# Editing a nanobody against cytochrome c556

How does a binder grip a surface where oily and charged groups sit side by side? This site on Brachymonas cytochrome c556 combines helices and loops, offering an aromatic ring among acids, amides and arginines. Covering the ring can pay, but polar groups that lose their water need new partners.

Target sequence: MKSIAQWGRAVLVAGLGFSSVAASAQWMTFPKAEDAVAYRKGAFEVMEHHFSRLSAMALKRIPWDQAQAVEDANVVMVMARLPFHGFVPGSGAPLVNTRANEFVWTARPRFDASAQQLREKVDKLPAAARAGDLDVLKKLVIDAGSTCRKCHDQFRNR

Starting nanobody: QVQLVESGGGLVQAGGSLRLSCAASGFAVSDANNYWYRQAPGKEREWVAAIARIDGWTEYADSVKGRFTISRDNAKNTVYLQMNSLKPEDTAVYYCYVSGSKRYWGQGTQVTVSA

Folding the sequences together gives this model.
């Protein structure tokens, strides 16, 4: 685990061999738990916006724009990763006010598996967008959307 | 008004068993995720067990796996914690907790495990 919990240069200057470093690394990117909540909410909003526009093009609700579709697909792919950095310990109920339910932490392996399934679905979007294959892209956005809903049903309070 | 009322706590010798109940009123336990927490003297409140709203899967803290079982009876609107093979370190106030559209705590019930 890498962290800003730099070992303290003074400790290393003391010339004593130490075991590995670890610290409150999860807190080094979020000073307060509320910052982690705001980070993941904002990241999901970005993902939702670009996924919605990509989906609308794939479902023929708005005109197809291949350059825009590729951009949206690439953003969705990145954003399927970033929000999950915001689910640090101490950033859930009952300690903070959040729509994320407690299973995010109490069933962490299931939560992580759901996140991985989402990534596997959305990682296919950029290639389909580049190909301009609307039939394939339509199927992929439906599959990704279903994965989003399943995750929300399990891990988000209404 | 929503209420959660725990019962079934008490004094028990190590190796013994207790069954805690959390009777809910003002909402259906099937509409929320249901949890047990505990707080030992001088310690922070910690999660113990959980049962999911949708498919009823269960999760447990490592310290209680294999000894404690959470369950839900929707007809009685009640959540249970069966505690077996109790140890002195299980001594705590046990709280039921529900998490759905809103979050609610019970009042707590004392469990004391004597050596």
């Amino acid at each position: 685990m890498k962290s800003i919990a730099q070992w303290g240069r003074a400790v290393l200057v003391a010339g004593l061999g130490f075991s590995s470093v670890a610290a409150s690394a999860q807190w080094m990117t979020f000073p307060k738990a509320e910052d982690a909540v705001a980070y993941r909410k904002g990241a999901f909003e970005v993902m939702e916006h670009h996924f919605s526009r990509l989906s609308a093009m794939a479902l023929k609700r708005i005109p197809w724009d291949q350059a825009q579709a590729v951009e949206d697909a690439n953003v969705v792919m990145v954003m399927a990763r970033l929000p999950f950095h915001g689910f640090v310990p101490g950033s859930g109920a009952p300690l903070v006010n959040t729509r994320a339910n407690e299973f995010v932490w109490t069933a962490r392996p299931r939560f992580d598996a759901s996140a991985q399934q989402l990534r596997e679905k959305v990682d296919k979007l950029p290639a389909a967008a580049r190909a301009g294959d609307l039939d394939v892209l339509k199927k992929l956005v439906i599959d990704a959307g279903s994965t989003c809903r399943k995750c929300h049903d399990q891990f988000r309070n209404r | 008004q929503v209420q959660l009322v725990e019962s079934g706590g008490g004094l028990v010798q190590a190796g013994g068993s207790l069954r805690l109940s959390c009777a809910a009123s003002g909402f259906a336990v099937s509409d929320a995720n249901n949890y047990w927490y505990r707080q030992a003297p001088g310690k922070e409140r910690e999660w113990v067990a959980a049962i999911a709203r949708i498919d009823g899967w269960t999760e447990y803290a490592d310290s209680v796996k294999g000894r404690f079982t959470i369950s839900r009876d929707n007809a009685k609107n009640t959540v249970y914690l069966q505690m077996n093979s109790l140890k002195p370190e299980d001594t705590a106030v046990y709280y039921c907790y529900v998490s759905g559209s809103k979050r609610y705590w019970g009042q707590g019930t004392q469990v004391t495990v004597s050596a």

Residues are numbered sequentially along each chain, without an antibody numbering scheme. All structures and binding changes here are a model's predictions, not measurements.

Initially, the binder's CDR1 and CDR2 loops surround target Phe103, while CDR3 reaches target Glu102 and Asn157. Each mutant is made from the current lead, the best design so far, and compared with it.

## Asn33Leu and Tyr35Lys

Q: What happens when CDR1 takes Asn33Leu and Tyr35Lys?

A: The pair is predicted to be severely damaging. Both original residues lie against target Phe103, and binder Tyr35 also hydrogen-bonds to target Glu102. The mutant has no reliable pose. Lysine may replace the ring poorly, but either edit could be responsible.

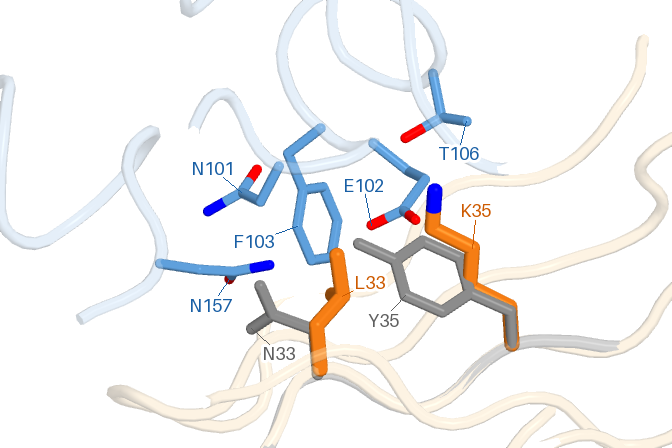
Tyr35Lys and Asn33Leu overlaid on the earlier pose near target Glu102 and Phe103, with old side chains gray, new ones orange and target residues blue. Each close-up shows one of several predicted models, with close polar atoms joined by dashes; only those that persist from model to model count as bonds in the text.

## Ala32Tyr and Arg53Trp

Q: How do Ala32Tyr in CDR1 and Arg53Trp in CDR2 fare?

A: They are predicted to be tolerated, leaving the lead unchanged. Neither residue at binder position 32 makes lasting contact. Tryptophan replaces a like-charge encounter with target Arg158 by packing against it, and binder Glu59 gains a salt bridge to target Arg110. These contacts do not explain the lack of gain.

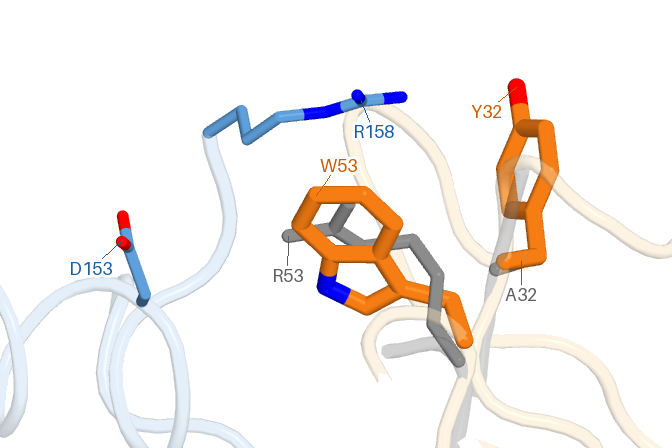
Arg53Trp and Ala32Tyr with target Asp153 and Arg158.

## Asn33Glu and Gly100Leu

Q: What about Asn33Glu with Gly100Leu in CDR3?

A: The model predicts a damaging combination. Binder Asn33 rests on target Phe103, and the binder's Gly100 backbone hydrogen-bonds to target Asn157. No dependable pose emerges for the mutant. Leucine may restrict a loop that needs glycine's freedom, though glutamate could also contribute.

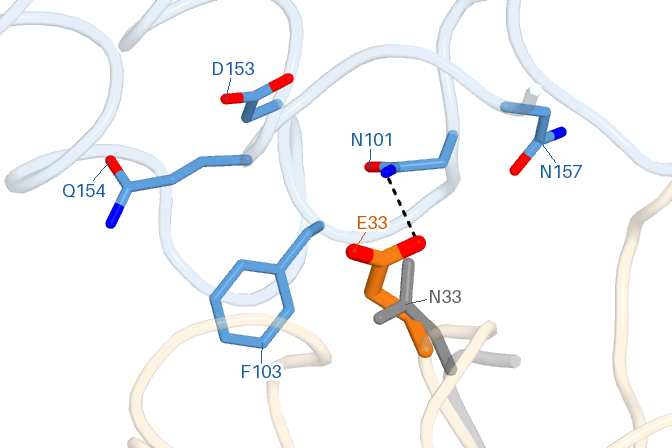
Asn33Glu near target Asn101, Phe103 and Asn157.

## Ile54Gln

Q: What does Ile54Gln do in CDR2?

A: It is predicted to be tolerated, with essentially no change, so the lead stays. Glutamine packs against target Asp153 as isoleucine does, suggesting that this contact need not be hydrophobic.

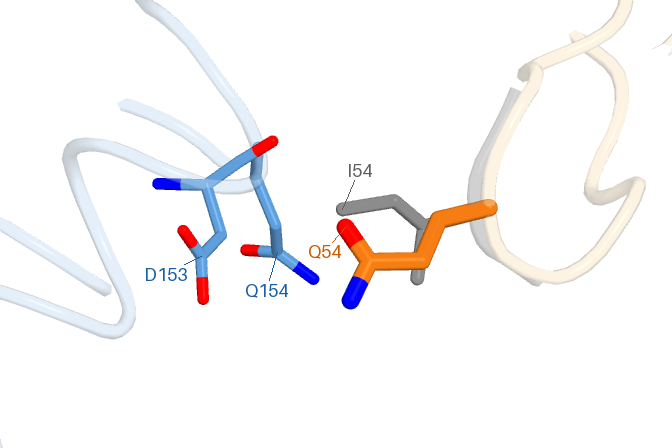
Ile54Gln beside target Asp153 and Gln154.

## Gly100Thr and Arg103Thr

Q: How does CDR3 respond to Gly100Thr and Arg103Thr?

A: A heavily damaging effect is predicted. Binder Arg103 forms a salt bridge with target Glu102, touches target Ala93, and hydrogen-bonds to the backbone of target Thr98 and Ala100. Threonine lacks the charge and reach for this. However, the glycine bonded to target Asn157 also changes, and the uncertain pose cannot separate the causes.

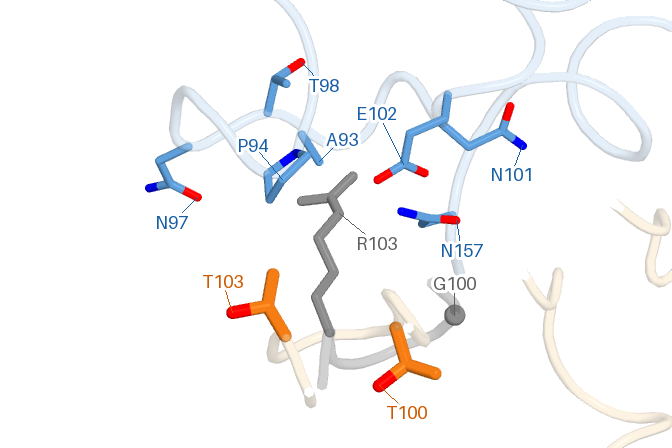
Arg103Thr and Gly100Thr near target Thr98, Glu102 and Asn157.

## Asn33Asp and Trp57Gln

Q: What follows from Asn33Asp with Trp57Gln in CDR2?

A: This mutant is predicted to be strongly advantageous and becomes the current lead. Binder Asp33 stays against target Phe103 and adds a hydrogen bond to target Asn101, whose amide suits a carboxylate partner. Binder Tyr35 trades a bond to target Glu102 for bonds to target Asn101 and the Phe103 backbone.

At binder position 57, tryptophan covers target Phe103, Ala107 and Arg110, whereas glutamine keeps only Arg110. The new polar bonds plausibly drive the gain, though neither edit is tested alone.

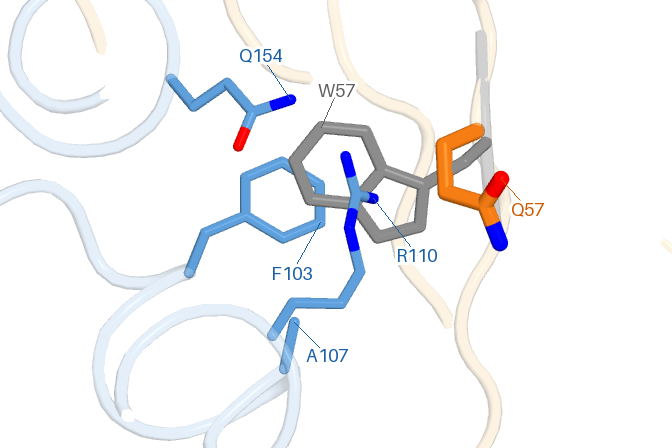
Trp57Gln with target Phe103, Ala107 and Arg110.

## Asp33Asn and Gln57Leu

Q: What if Asp33Asn accompanies Gln57Leu?

A: The prediction is sharply damaging. Binder Leu57 still meets target Arg110, but binder Asn33 only grazes target Asn101 and Asn157. Binder Tyr35 swaps its new bonds for the old one to target Glu102, and binder Arg53 loses a bond to the target's Asp153 backbone. The disrupted polar network is a likely cause.

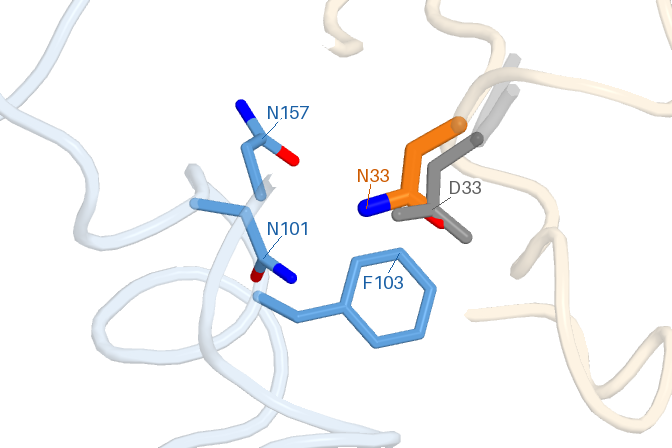
Asp33Asn with target Asn101, Phe103 and Asn157.

## Ser99Arg

Q: What is the effect of Ser99Arg in CDR3?

A: This single edit is predicted to be very damaging. The binder's serine hydrogen-bonds to target Glu102 and Asn157, while arginine yields no trustworthy pose. Although its charge complements glutamate, it is probably too large for this spot.

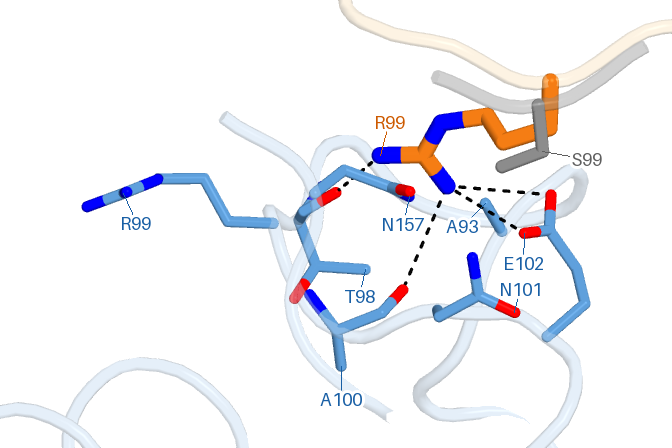
Ser99Arg near target Glu102 and Asn157.

## Gln57Trp and Ser101Arg

Q: Where do Gln57Trp and the CDR3 edit Ser101Arg take us?

A: Together they are predicted to be advantageous, and both enter the current lead. Tryptophan regains target Phe103 and Ala107 alongside Arg110. Binder Arg101 packs against target Arg158, which serine scarcely reaches, despite their like charges.

The salt bridge to target Arg110 passes from binder Asp55 to Glu59, and binder Tyr35 loses its bond to the target's Phe103 backbone. Broader packing may outweigh the costs, but the credit cannot be divided.

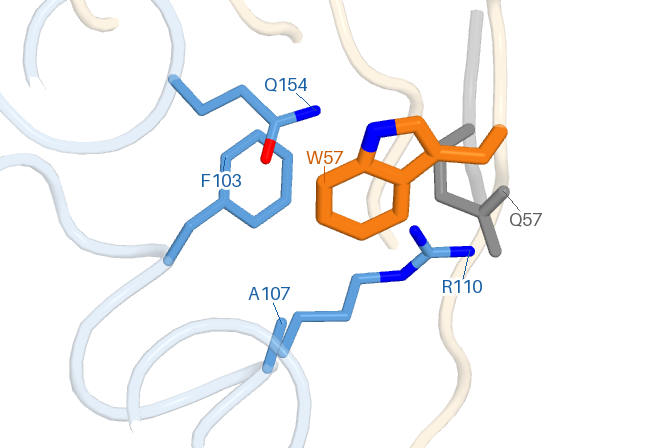
Gln57Trp with target Phe103, Ala107 and Arg110.

## Tyr35Arg

Q: How does CDR1 take Tyr35Arg?

A: The edit is predicted to be severely damaging. Tyrosine packs on target Glu102 and Phe103 and bonds to target Asn101, while arginine leaves the pose unresolved. As with lysine earlier, a flexible cation seems a poor substitute for this ring.

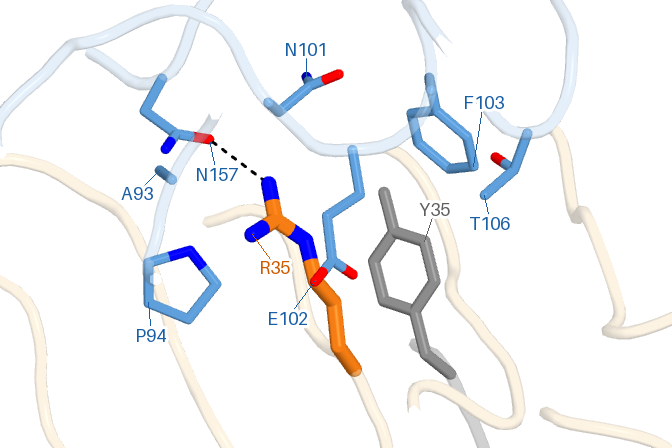
Tyr35Arg near target Asn101, Glu102 and Phe103.

## Asp33Asn and Trp57Pro

Q: What comes of Asp33Asn with Trp57Pro?

A: The model expects a strongly damaging result. Binder Asn33 keeps target Phe103, but both it and binder Tyr35 lack the bonds to target Asn101. Proline only brushes target Phe103 and Arg110, and binder Arg53 loses its bond to target Asp153. Binder Glu59 now touches target Phe103, apparently too little to compensate.

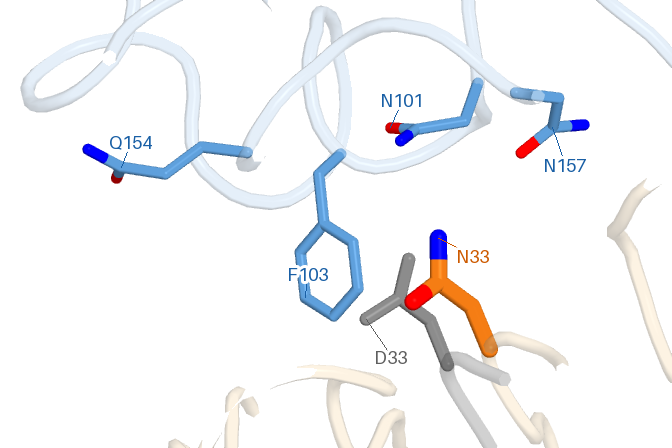
Asp33Asn near target Asn101, Phe103 and Gln154.

## Gly100Thr and Arg101Trp

Q: What do Gly100Thr and Arg101Trp do in CDR3?

A: They are predicted to be damaging. The backbone bond from binder position 100 moves from target Asn157 to the Arg158 backbone. Tryptophan packs on target Arg158 without arginine's repulsion. The shifted loop bond may be the cost, but the contacts give no clear explanation.

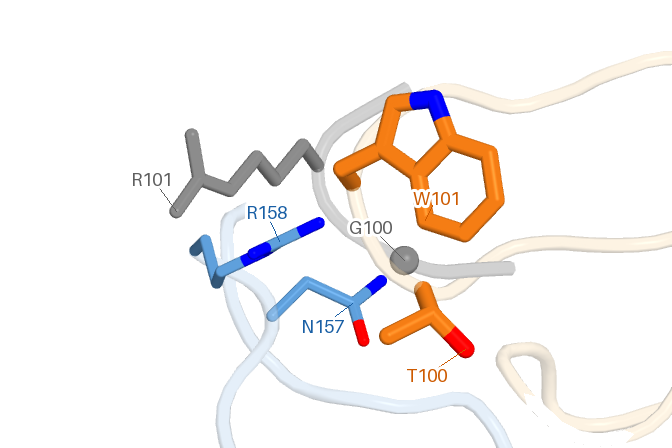
Gly100Thr and Arg101Trp with target Asn157 and Arg158.

## Asp33Asn and Asp55Gly

Q: How does Asp33Asn fare with Asp55Gly in CDR2?

A: Here the predicted effect is damaging. Binder position 55 has no persistent contact before or after. Binder residues 33 and 35 again lose their bonds to target Asn101, while binder Ile54 and Trp57 gain contacts with target Gln154. The recurring loss implicates Asp33Asn, although glycine could also loosen CDR2.

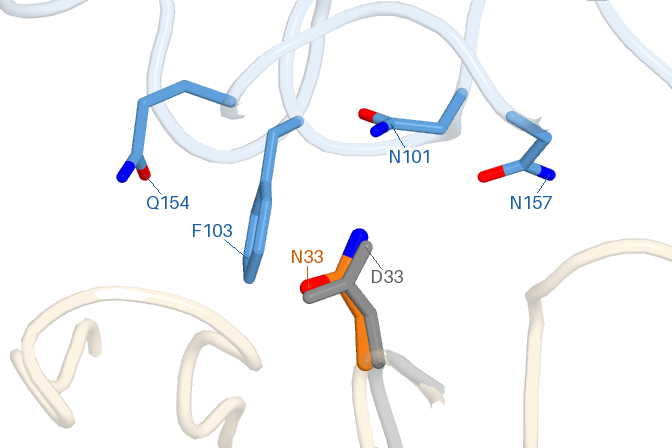
Asp33Asn with target Asn101, Phe103, Gln154 and Asn157.

## Tyr35Phe

Q: What happens when Tyr35Phe removes a hydroxyl?

A: The edit is predicted to be advantageous, giving a new current lead. Phenylalanine keeps the packing on target Glu102 and Phe103 but gives up the bond to target Asn101. The ring appears to be what matters, and burying the hydroxyl may cost more than its bond returns.

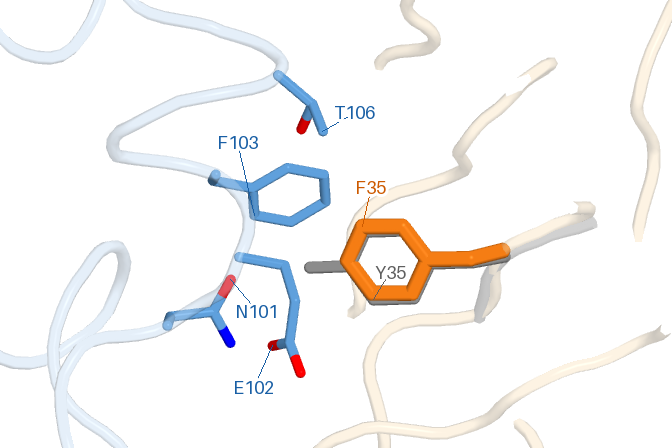
Tyr35Phe with target Asn101, Glu102, Phe103 and Thr106.

## Asp33Ser and Ile54Asn

Q: What about Asp33Ser together with Ile54Asn?

A: This pairing is predicted to be damaging, so the lead stands. Serine stays against target Phe103 without aspartate's bond to target Asn101. Asparagine hardly reaches target Asp153, where isoleucine packs. Either loss could matter.

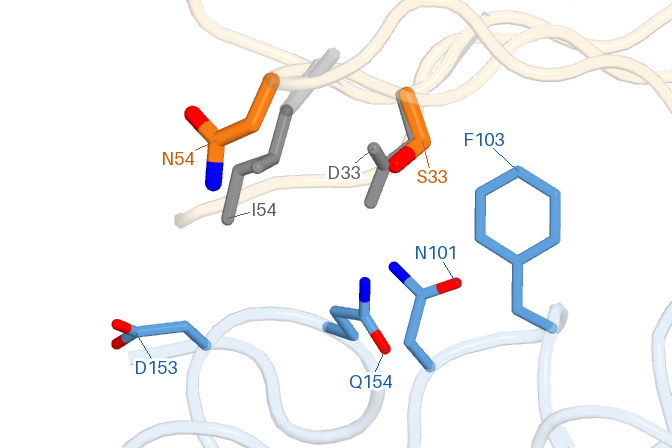
Asp33Ser and Ile54Asn near target Asn101, Phe103 and Asp153.

## What this target wants

The best design carries Asn33Asp, Tyr35Phe and Ser101Arg. It has a confidently modelled interface and is predicted to bind far better than the start.

Final nanobody: QVQLVESGGGLVQAGGSLRLSCAASGFAVSDADNFWYRQAPGKEREWVAAIARIDGWTEYADSVKGRFTISRDNAKNTVYLQMNSLKPEDTAVYYCYVSGRKRYWGQGTQVTVSA

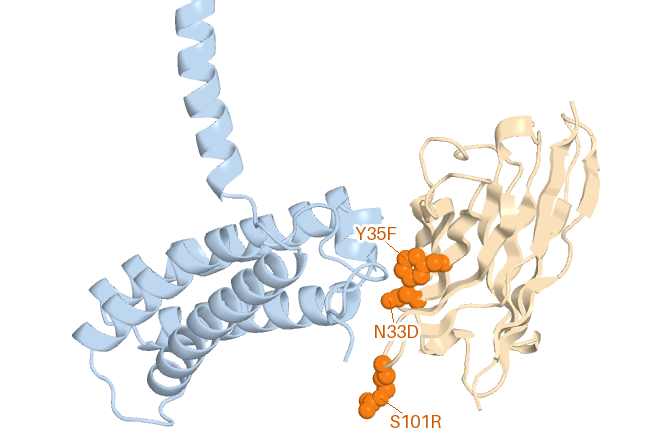
The final complex, with the target pale blue, the binder pale orange and side chains that differ from the start as orange spheres.

The predictions favor enclosing target Phe103 with a phenylalanine at binder position 35, supported by binder Ala50, Ala52 and Trp57. They also favor aspartate at binder position 33, bonded to target Asn101, although that preference rests on paired edits.

Around target Glu102 and Asn157, they favor keeping the binder's small Ser99, flexible Gly100 and long, positive Arg103. Binder Tyr97 also bonds to that glutamate, and framework Trp47 and Trp105 pack on target Thr106 and Pro94, but these three are untested. Binder positions 53 and 54 allow some variation. Binder Arg101 has no steady contact in the final model, so its contribution remains uncertain.

The predictions argue against cations at binder position 35, arginine at 99, and probably side chains at 100 or proline at 57. A nearby target acid is not reason enough to add a positive charge, since the side chain must also fit.